# Designing a minibinder against elongation factor Ts

The target is the translation elongation factor EFTs/EF1B dimerization domain protein from Ferrimicrobium acidiphilum.

Target sequence: MLEGGTSELAHDVALHVAFARPTYLSRDEIPETVVAEERRTFETITRNEGKPEAQLAKIVDGRMEGFFKEVSLLDQPFVKDDKRRVKEVVAPGRVVSFVQVVVGE

Starting binder sequence: SEEEEELIELAKEIQDIIEYQKKVFKRKLKELLEDYMEALKEIEDEEERRELKKRAKEEIKRKKEKFRERLRRLIELLIRILRVIIEQ

Structure prediction before any mutation:
């Protein structure tokens, strides 16, 4: 659901969700356990690549950004214009909710 | 009918999105390949080079599969809309 936007914008966000299939509305809504597990996975992968421990945090932070862009609606590149994130397209409006077939038909 | 015309416009919009996203994916895939090629320039050890190539292949495969899944769902939506138009 979109508040503070036009019906055209609500339509665009609906098409975006159909394509990009986010799991969460924003990165803040991702459970801490999910974030921690993903971070540990990237740490393991990065260490297995032989990267220096001193560089690990920066590399993992960058990989975590990729994760947020994948699963968080507001962080996703917009379906009609990938130079903007969804949050930039809907501003100053906000997305309150969405329905996702993948999560729970 | 007015309803039919709205469905036709929606189908066109979805087709436009499909074509746009194909272009976006091709660009992003090219950038990914270029990043791996640049990283390979820094590696002289043959075992290390082999491992990086293997990781690149796996990442490309994963990104292609995810993109195909997203397109498939959008194409399925397009087909449903076209069927509704035809059945009217």
């Amino acid at each position: 659901m979109l508040e503070g936007g036009t019906s055209e914008l609500a339509h665009d966000v609906a098409l975006h969700v159909a394509f990009a299939r986010p799991t969460y509305l924003s990165r803040d809504e991702i459970p801490e356990t999910v974030v921690a597990e993903e971070r540990r996975t990237f740490e393991t992968i990065t260490r297995n690549e032989g990267k220096p421990e001193a560089q690990l945090a920066k590399i993992v932070d960058g990989r975590m950004e990729g994760f947020f862009k994948e699963v968080s609606l507001l962080d996703q590149p917009f379906v009609k214009d990938d130079k903007r994130r969804v949050k930039e397209v809907v501003a100053p409006g906000r997305v309150v909710s969405f329905v996702q077939v993948v999560v729970g038909e | 009918s007015e309803e039919e015309e709205e469905l036709i416009e929606l189908a066109k919009e979805i087709q436009d999105i499909i074509e746009y996203q194909k272009k976006v994916f091709k660009r992003k895939l090219k950038e990914l390949l270029e990043d791996y090629m640049e990283a390979l320039k820094e590696i002289e050890d043959e075992e290390e080079r082999r491992e990086l190539k293997k990781r690149a292949k796996e990442e490309i495969k994963r990104k292609k599969e995810k993109f195909r899944e997203r397109l498939r769902r959008l194409i399925e939506l397009l087909i449903r809309i076209l069927r509704v138009i035809i059945e009217q």

All structures and binding effects here are computed predictions, not laboratory measurements.

## Arg73Leu

Is the Arg73Leu design a poorer binder than the parent sequence?

Result: No, it is predicted to be equivalent. Binder Arg73, in helix 2, rests against the similarly charged target Arg21. Leucine keeps the contact without the charge, suggesting that repulsion costs little here. The substitution is dropped.

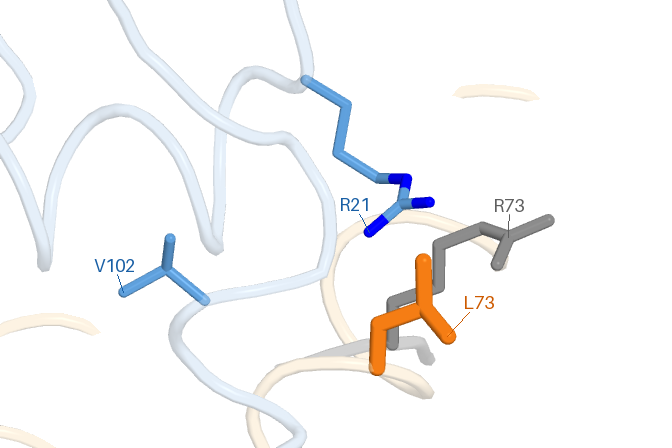
Arg73Leu near target Arg21 and Val102, with the old side chain gray, the new one orange and target residues blue. Here and below, any dashes link polar atoms that lie close in one sampled model; the text goes by what most predictions agree on, which may be fewer bonds.

## Lys66Leu

Does binding rise after Lys66Leu?

Result: Yes, predicted binding rises. Binder Lys66, in helix 2, forms a salt bridge with target Glu70, which leucine only grazes. Binder Arg62 and Lys63 now pair with that glutamate instead, which may explain the gain. This design becomes the parent sequence.

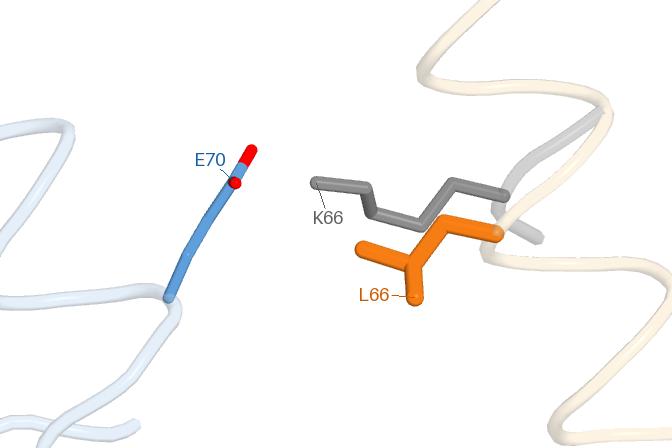
Lys66Leu beside target Glu70.

## Arg27Lys

What is the expected effect of Arg27Lys on binding?

Result: Essentially none is expected. Binder position 27, in helix 1, loses its salt bridge with target Asp82, and the lysine sits near positively charged target Lys83. That bridge appears dispensable. The parent sequence stays.

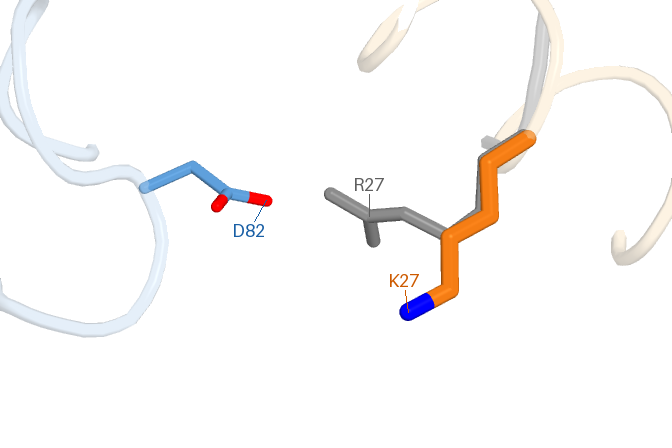
Arg27Lys near target Asp82.

## Leu66Lys, Arg70Glu and Arg73Pro

Leu66Lys with Arg70Glu and Arg73Pro: keep, cut or indifferent?

Result: Cut; predicted binding worsens greatly. In binder helix 2, Lys66 regains its salt bridge to target Glu70, while Arg62 and Lys63 lose theirs. Binder position 70 still touches target Phe19 but loses its packing and backbone hydrogen bond with target Ala20. Binder Pro73 only brushes target Ala18 and Arg21, and proline can distort helices. No single substitution can be blamed.

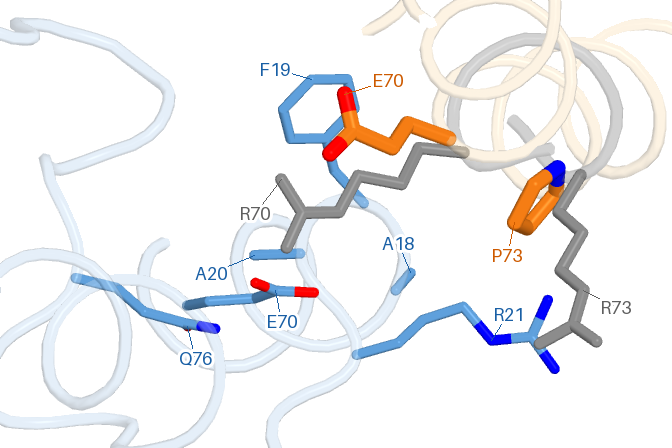
Arg70Glu and Arg73Pro near target Ala18, Phe19, Ala20 and Arg21.

## Arg80Asp

Is Arg80Asp worse at binding than the parent sequence?

Result: No, it is modelled as equivalent. Neither side chain at this helix 2 position engages the target consistently, which probably explains why reversing the charge is tolerated. The binder keeps Arg80.

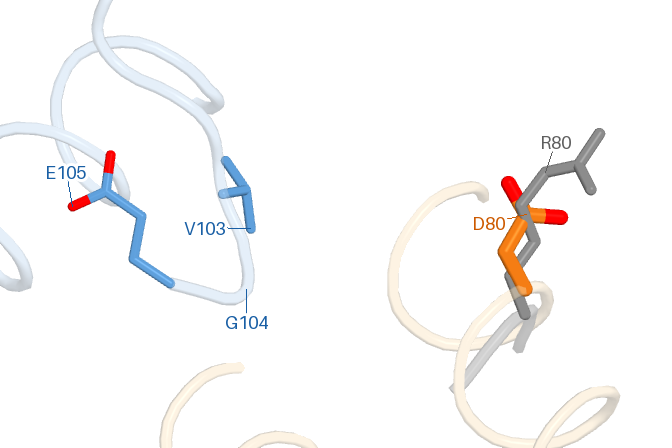
Arg80Asp near target Val103, Gly104 and Glu105.

## Arg55Glu, Glu76Asp and Arg80Ala

Would Arg55Glu, Glu76Asp and Arg80Ala make the binder better?

Result: Probably not; predicted binding looks unchanged. In binder helix 2, Arg55 only skims target Ile45 and Glu49, and its replacement puts a negative charge near Glu49 at no evident cost. Binder positions 76 and 80 make no lasting target contact either way. None is retained.

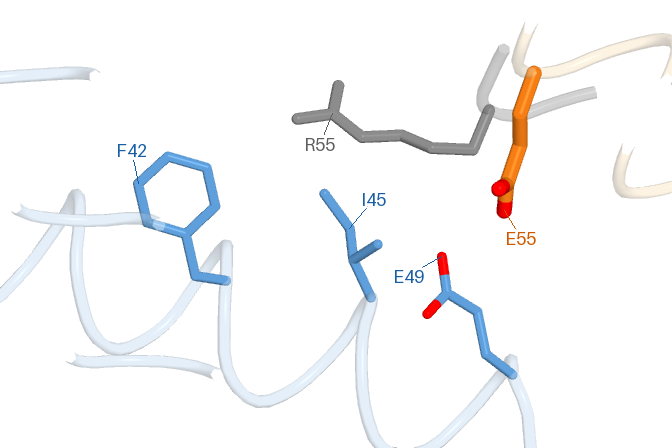
Arg55Glu near target Phe42, Ile45 and Glu49.

## Glu13Gln

Is the Glu13Gln design a poorer binder than the parent sequence?

Result: Yes, it is predicted to be much poorer. Binder Glu13, in helix 1, lies against target His11, Leu15 and Lys80, hydrogen bonding to His11 and forming a salt bridge with Lys80. Glutamine, similar in size but neutral, keeps only the hydrogen bond. The charge seems to hold this side chain in place, despite nearby target Asp12. Glu13 stays.

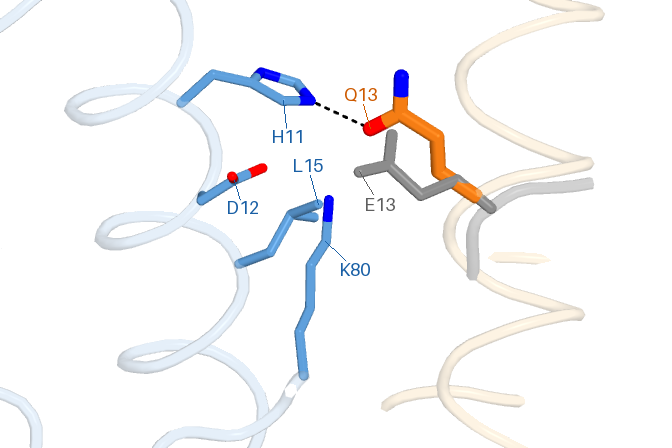
Glu13Gln among target His11, Asp12, Leu15 and Lys80.

## Tyr20Glu

Does binding rise after Tyr20Glu?

Result: No, predicted binding falls sharply. Binder Tyr20, in helix 1, lies along the target loop at Val79, Lys80 and Asp81 and hydrogen bonds to Asp82, including its backbone. Glutamate makes no stable contact, plausibly because it lacks the broad ring and is repelled by the aspartates. Tyr20 stays.

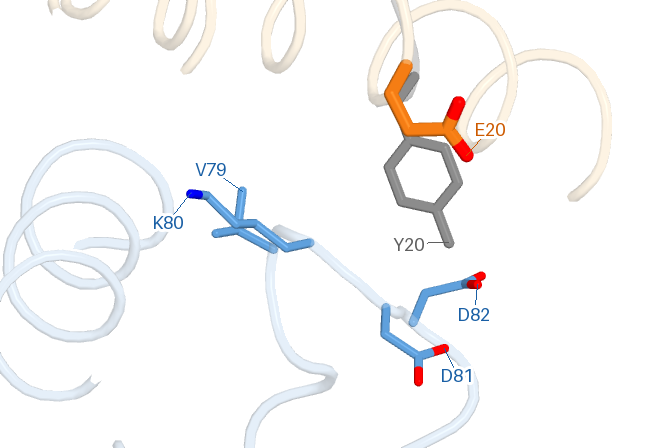
Tyr20Glu beside target Val79, Lys80, Asp81 and Asp82.

## Glu48Leu, Glu51Ile and Leu66Ile

How are Glu48Leu, Glu51Ile and Leu66Ile expected to affect binding?

Result: Little change is expected. In binder helix 2, Leu48 reaches target Glu49 and Ile51 grazes target Asn48, where the glutamates had no firm contact. Binder Ile66, like leucine, just brushes target Glu70. Greasy side chains may gain little against these polar partners. The set is dropped.

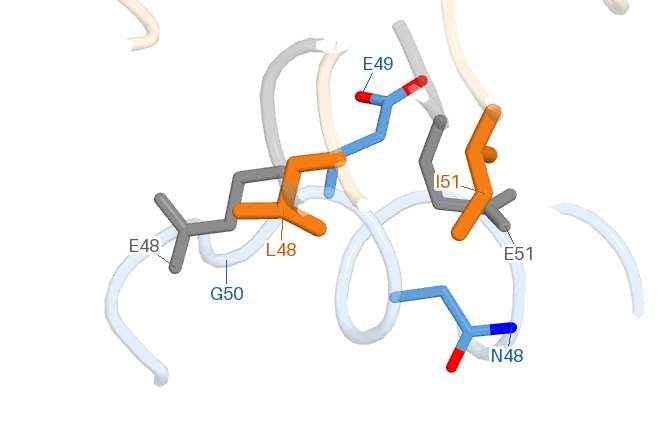
Glu48Leu and Glu51Ile near target Asn48, Glu49 and Gly50.

## Glu48Arg, Leu74Gln and Glu76Thr

Glu48Arg with Leu74Gln and Glu76Thr: keep, cut or indifferent?

Result: Cut; computed binding worsens. In binder helix 2, Arg48 gains a hydrogen bond to the backbone of target Asn48, while position 76 remains unengaged. Binder Gln74 still touches target Phe19, but a polar amide may suit that ring less than leucine does. Binder Lys63 also loses its bridge to target Glu70. The individual effects cannot be separated.

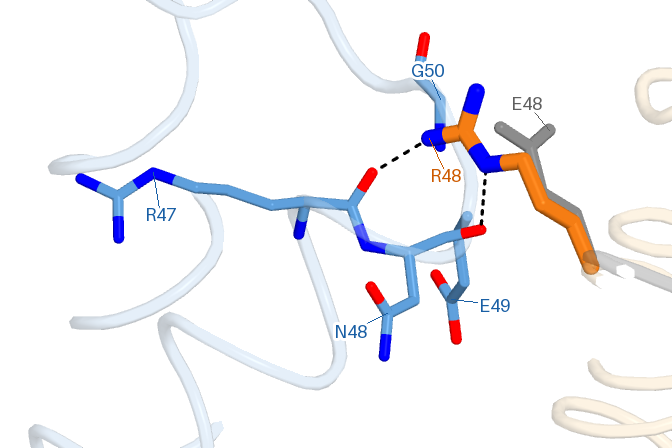
Glu48Arg near target Arg47, Asn48, Glu49 and Gly50, with the old binder overlaid on the new pose.

## Val24Phe

Is Val24Phe worse at binding than the parent sequence?

Result: Yes, it is predicted to be worse. Both side chains at this helix 1 position rest on target Asp82, and binder Lys63 again loses its distant bridge to target Glu70. The bulky ring may shift the binder, though the contacts give no clear cause. Val24 stays.

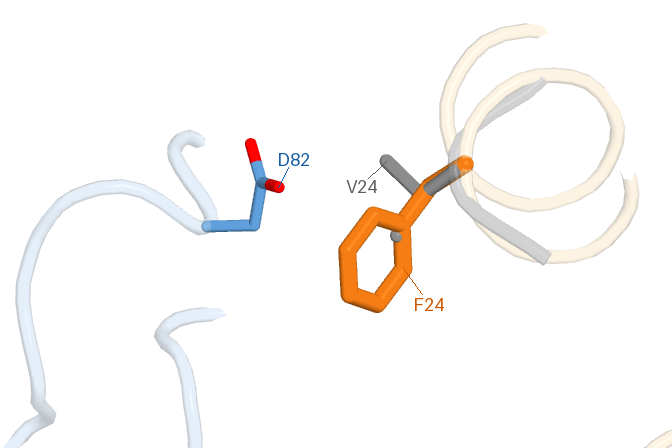
Val24Phe beside target Asp82.

## Glu51Leu, Arg62His and Arg73Asn

Would Glu51Leu, Arg62His and Arg73Asn make the binder better?

Result: Probably, yes; predicted binding improves. In binder helix 2, previously unengaged position 51 now grazes target Asn48 and Glu49. Binder His62 replaces a salt bridge to target Glu70 with a hydrogen bond and packing. Binder Asn73 still touches target Arg21, sheds the like charge and hydrogen bonds to the backbone of target Phe19. These new bonds may help, but no substitution can be credited alone. All three enter the parent sequence.

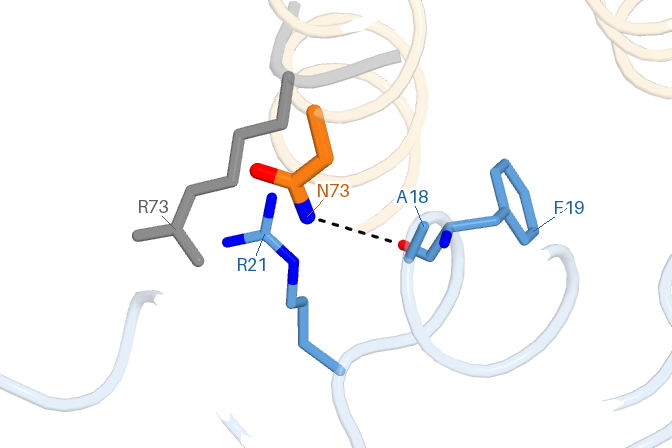
Arg73Asn near target Ala18, Phe19 and Arg21.

## Arg55Glu

Is the Arg55Glu design a poorer binder than the new parent sequence?

Result: No, it is predicted to be equivalent. Binder Arg55, in helix 2, now pairs with target Glu49 but lies against positive target Arg63. Glutamate reverses this, bridging to target Lys51 and Arg63 while sitting near Glu49. Attraction and repulsion seem to balance either way. Arg55 stays.

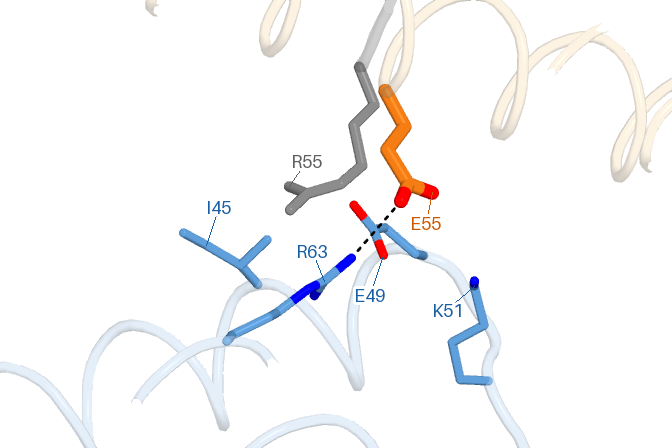
Arg55Glu among target Ile45, Glu49, Lys51 and Arg63.

## Glu34Asp, Ile79Glu and Val84Ala

Does binding rise after Glu34Asp, Ile79Glu and Val84Ala?

Result: No, predicted binding stays flat. Binder positions 34, in helix 1, and 79 and 84, in helix 2, lack persistent target contacts before and after, which likely explains the tolerance. None is carried forward.

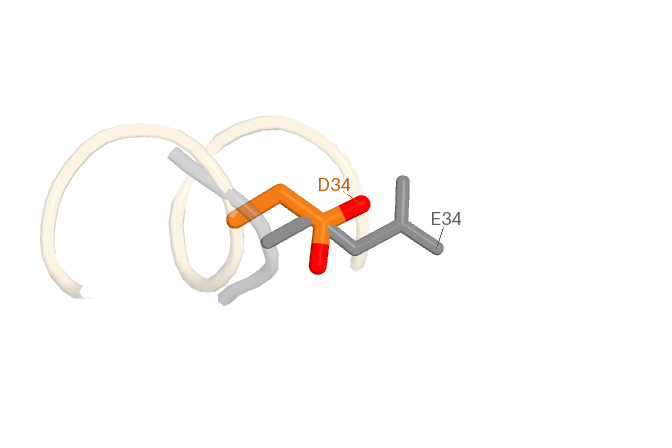
Glu34Asp, with no target residue close enough to draw.

## Lys41Glu, Glu42Gln and Arg55Glu

What should we expect of Lys41Glu, Glu42Gln and Arg55Glu together?

Result: Binding is expected to stay about level. Binder positions 41 and 42, in helix 1, remain unengaged, and binder Glu55 again trades a bridge to target Glu49 for bridges to target Lys51 and Arg63. The parent sequence stands.

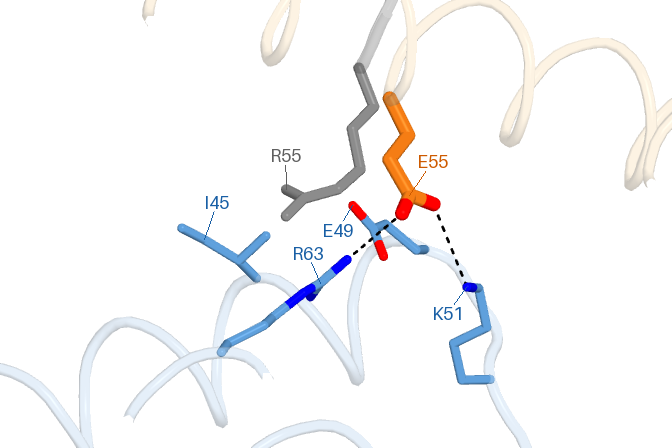
Arg55Glu near target Ile45, Glu49, Lys51 and Arg63.

## Val84Ala

Val84Ala: keep, cut or indifferent?

Result: Indifferent; modelled binding is flat. Neither side chain holds a target contact from this spot late in binder helix 2, so shortening it presumably costs nothing at the interface. Val84 stays.

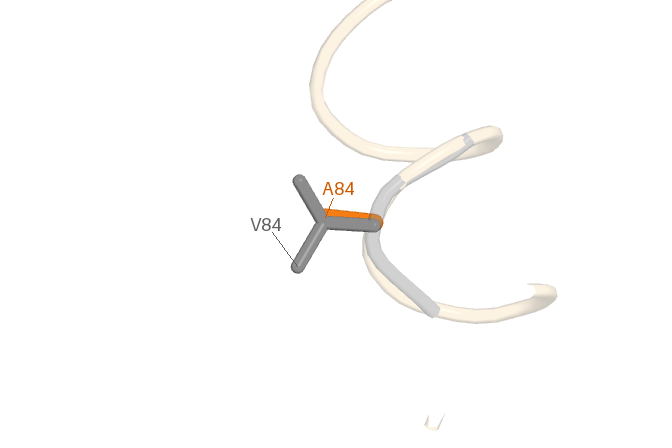
Val84Ala, with no target residue near enough to show.

## What this target wants from a binder

The best design carries Glu51Leu, Arg62His, Lys66Leu and Arg73Asn. It is predicted to bind better than the start, with a confidently modelled interface.

Final binder sequence: SEEEEELIELAKEIQDIIEYQKKVFKRKLKELLEDYMEALKEIEDEEERRLLKKRAKEEIKHKKELFRERLRNLIELLIRILRVIIEQ

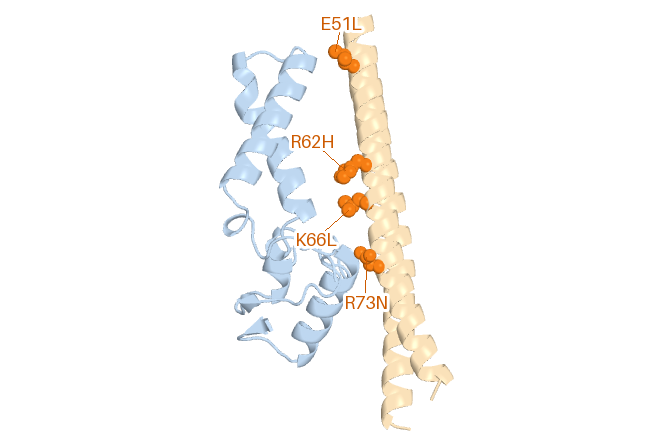
The final complex, with the target pale blue, the binder pale orange and side chains that differ from the start as orange spheres.

In binder helix 1, the predictions most clearly favor a negative charge at position 13, facing target Lys80, and a hydrogen-bonding aromatic at 20, along the target loop from Val79 to Asp82. They prefer compact valine to phenylalanine at 24. Binder Ile14, Ile17 and Gln21 cover target Leu15, Phe19 and Val79, but are untested.

In binder helix 2, they favor leucine over lysine at 66, with a neighbor such as His62 bonding to target Glu70. Around target Phe19, they favor binder Arg70, a small polar Asn73 and hydrophobic Leu74, although this evidence, like that for His62, comes from combined substitutions. Binder position 55 accepts either charge, and position 80 tolerates varied side chains.

The predictions argue against neutralizing binder Glu13, making position 20 acidic or putting a bulky ring at 24, and, less specifically, against the combinations containing Arg70Glu and Arg73Pro or Leu74Gln.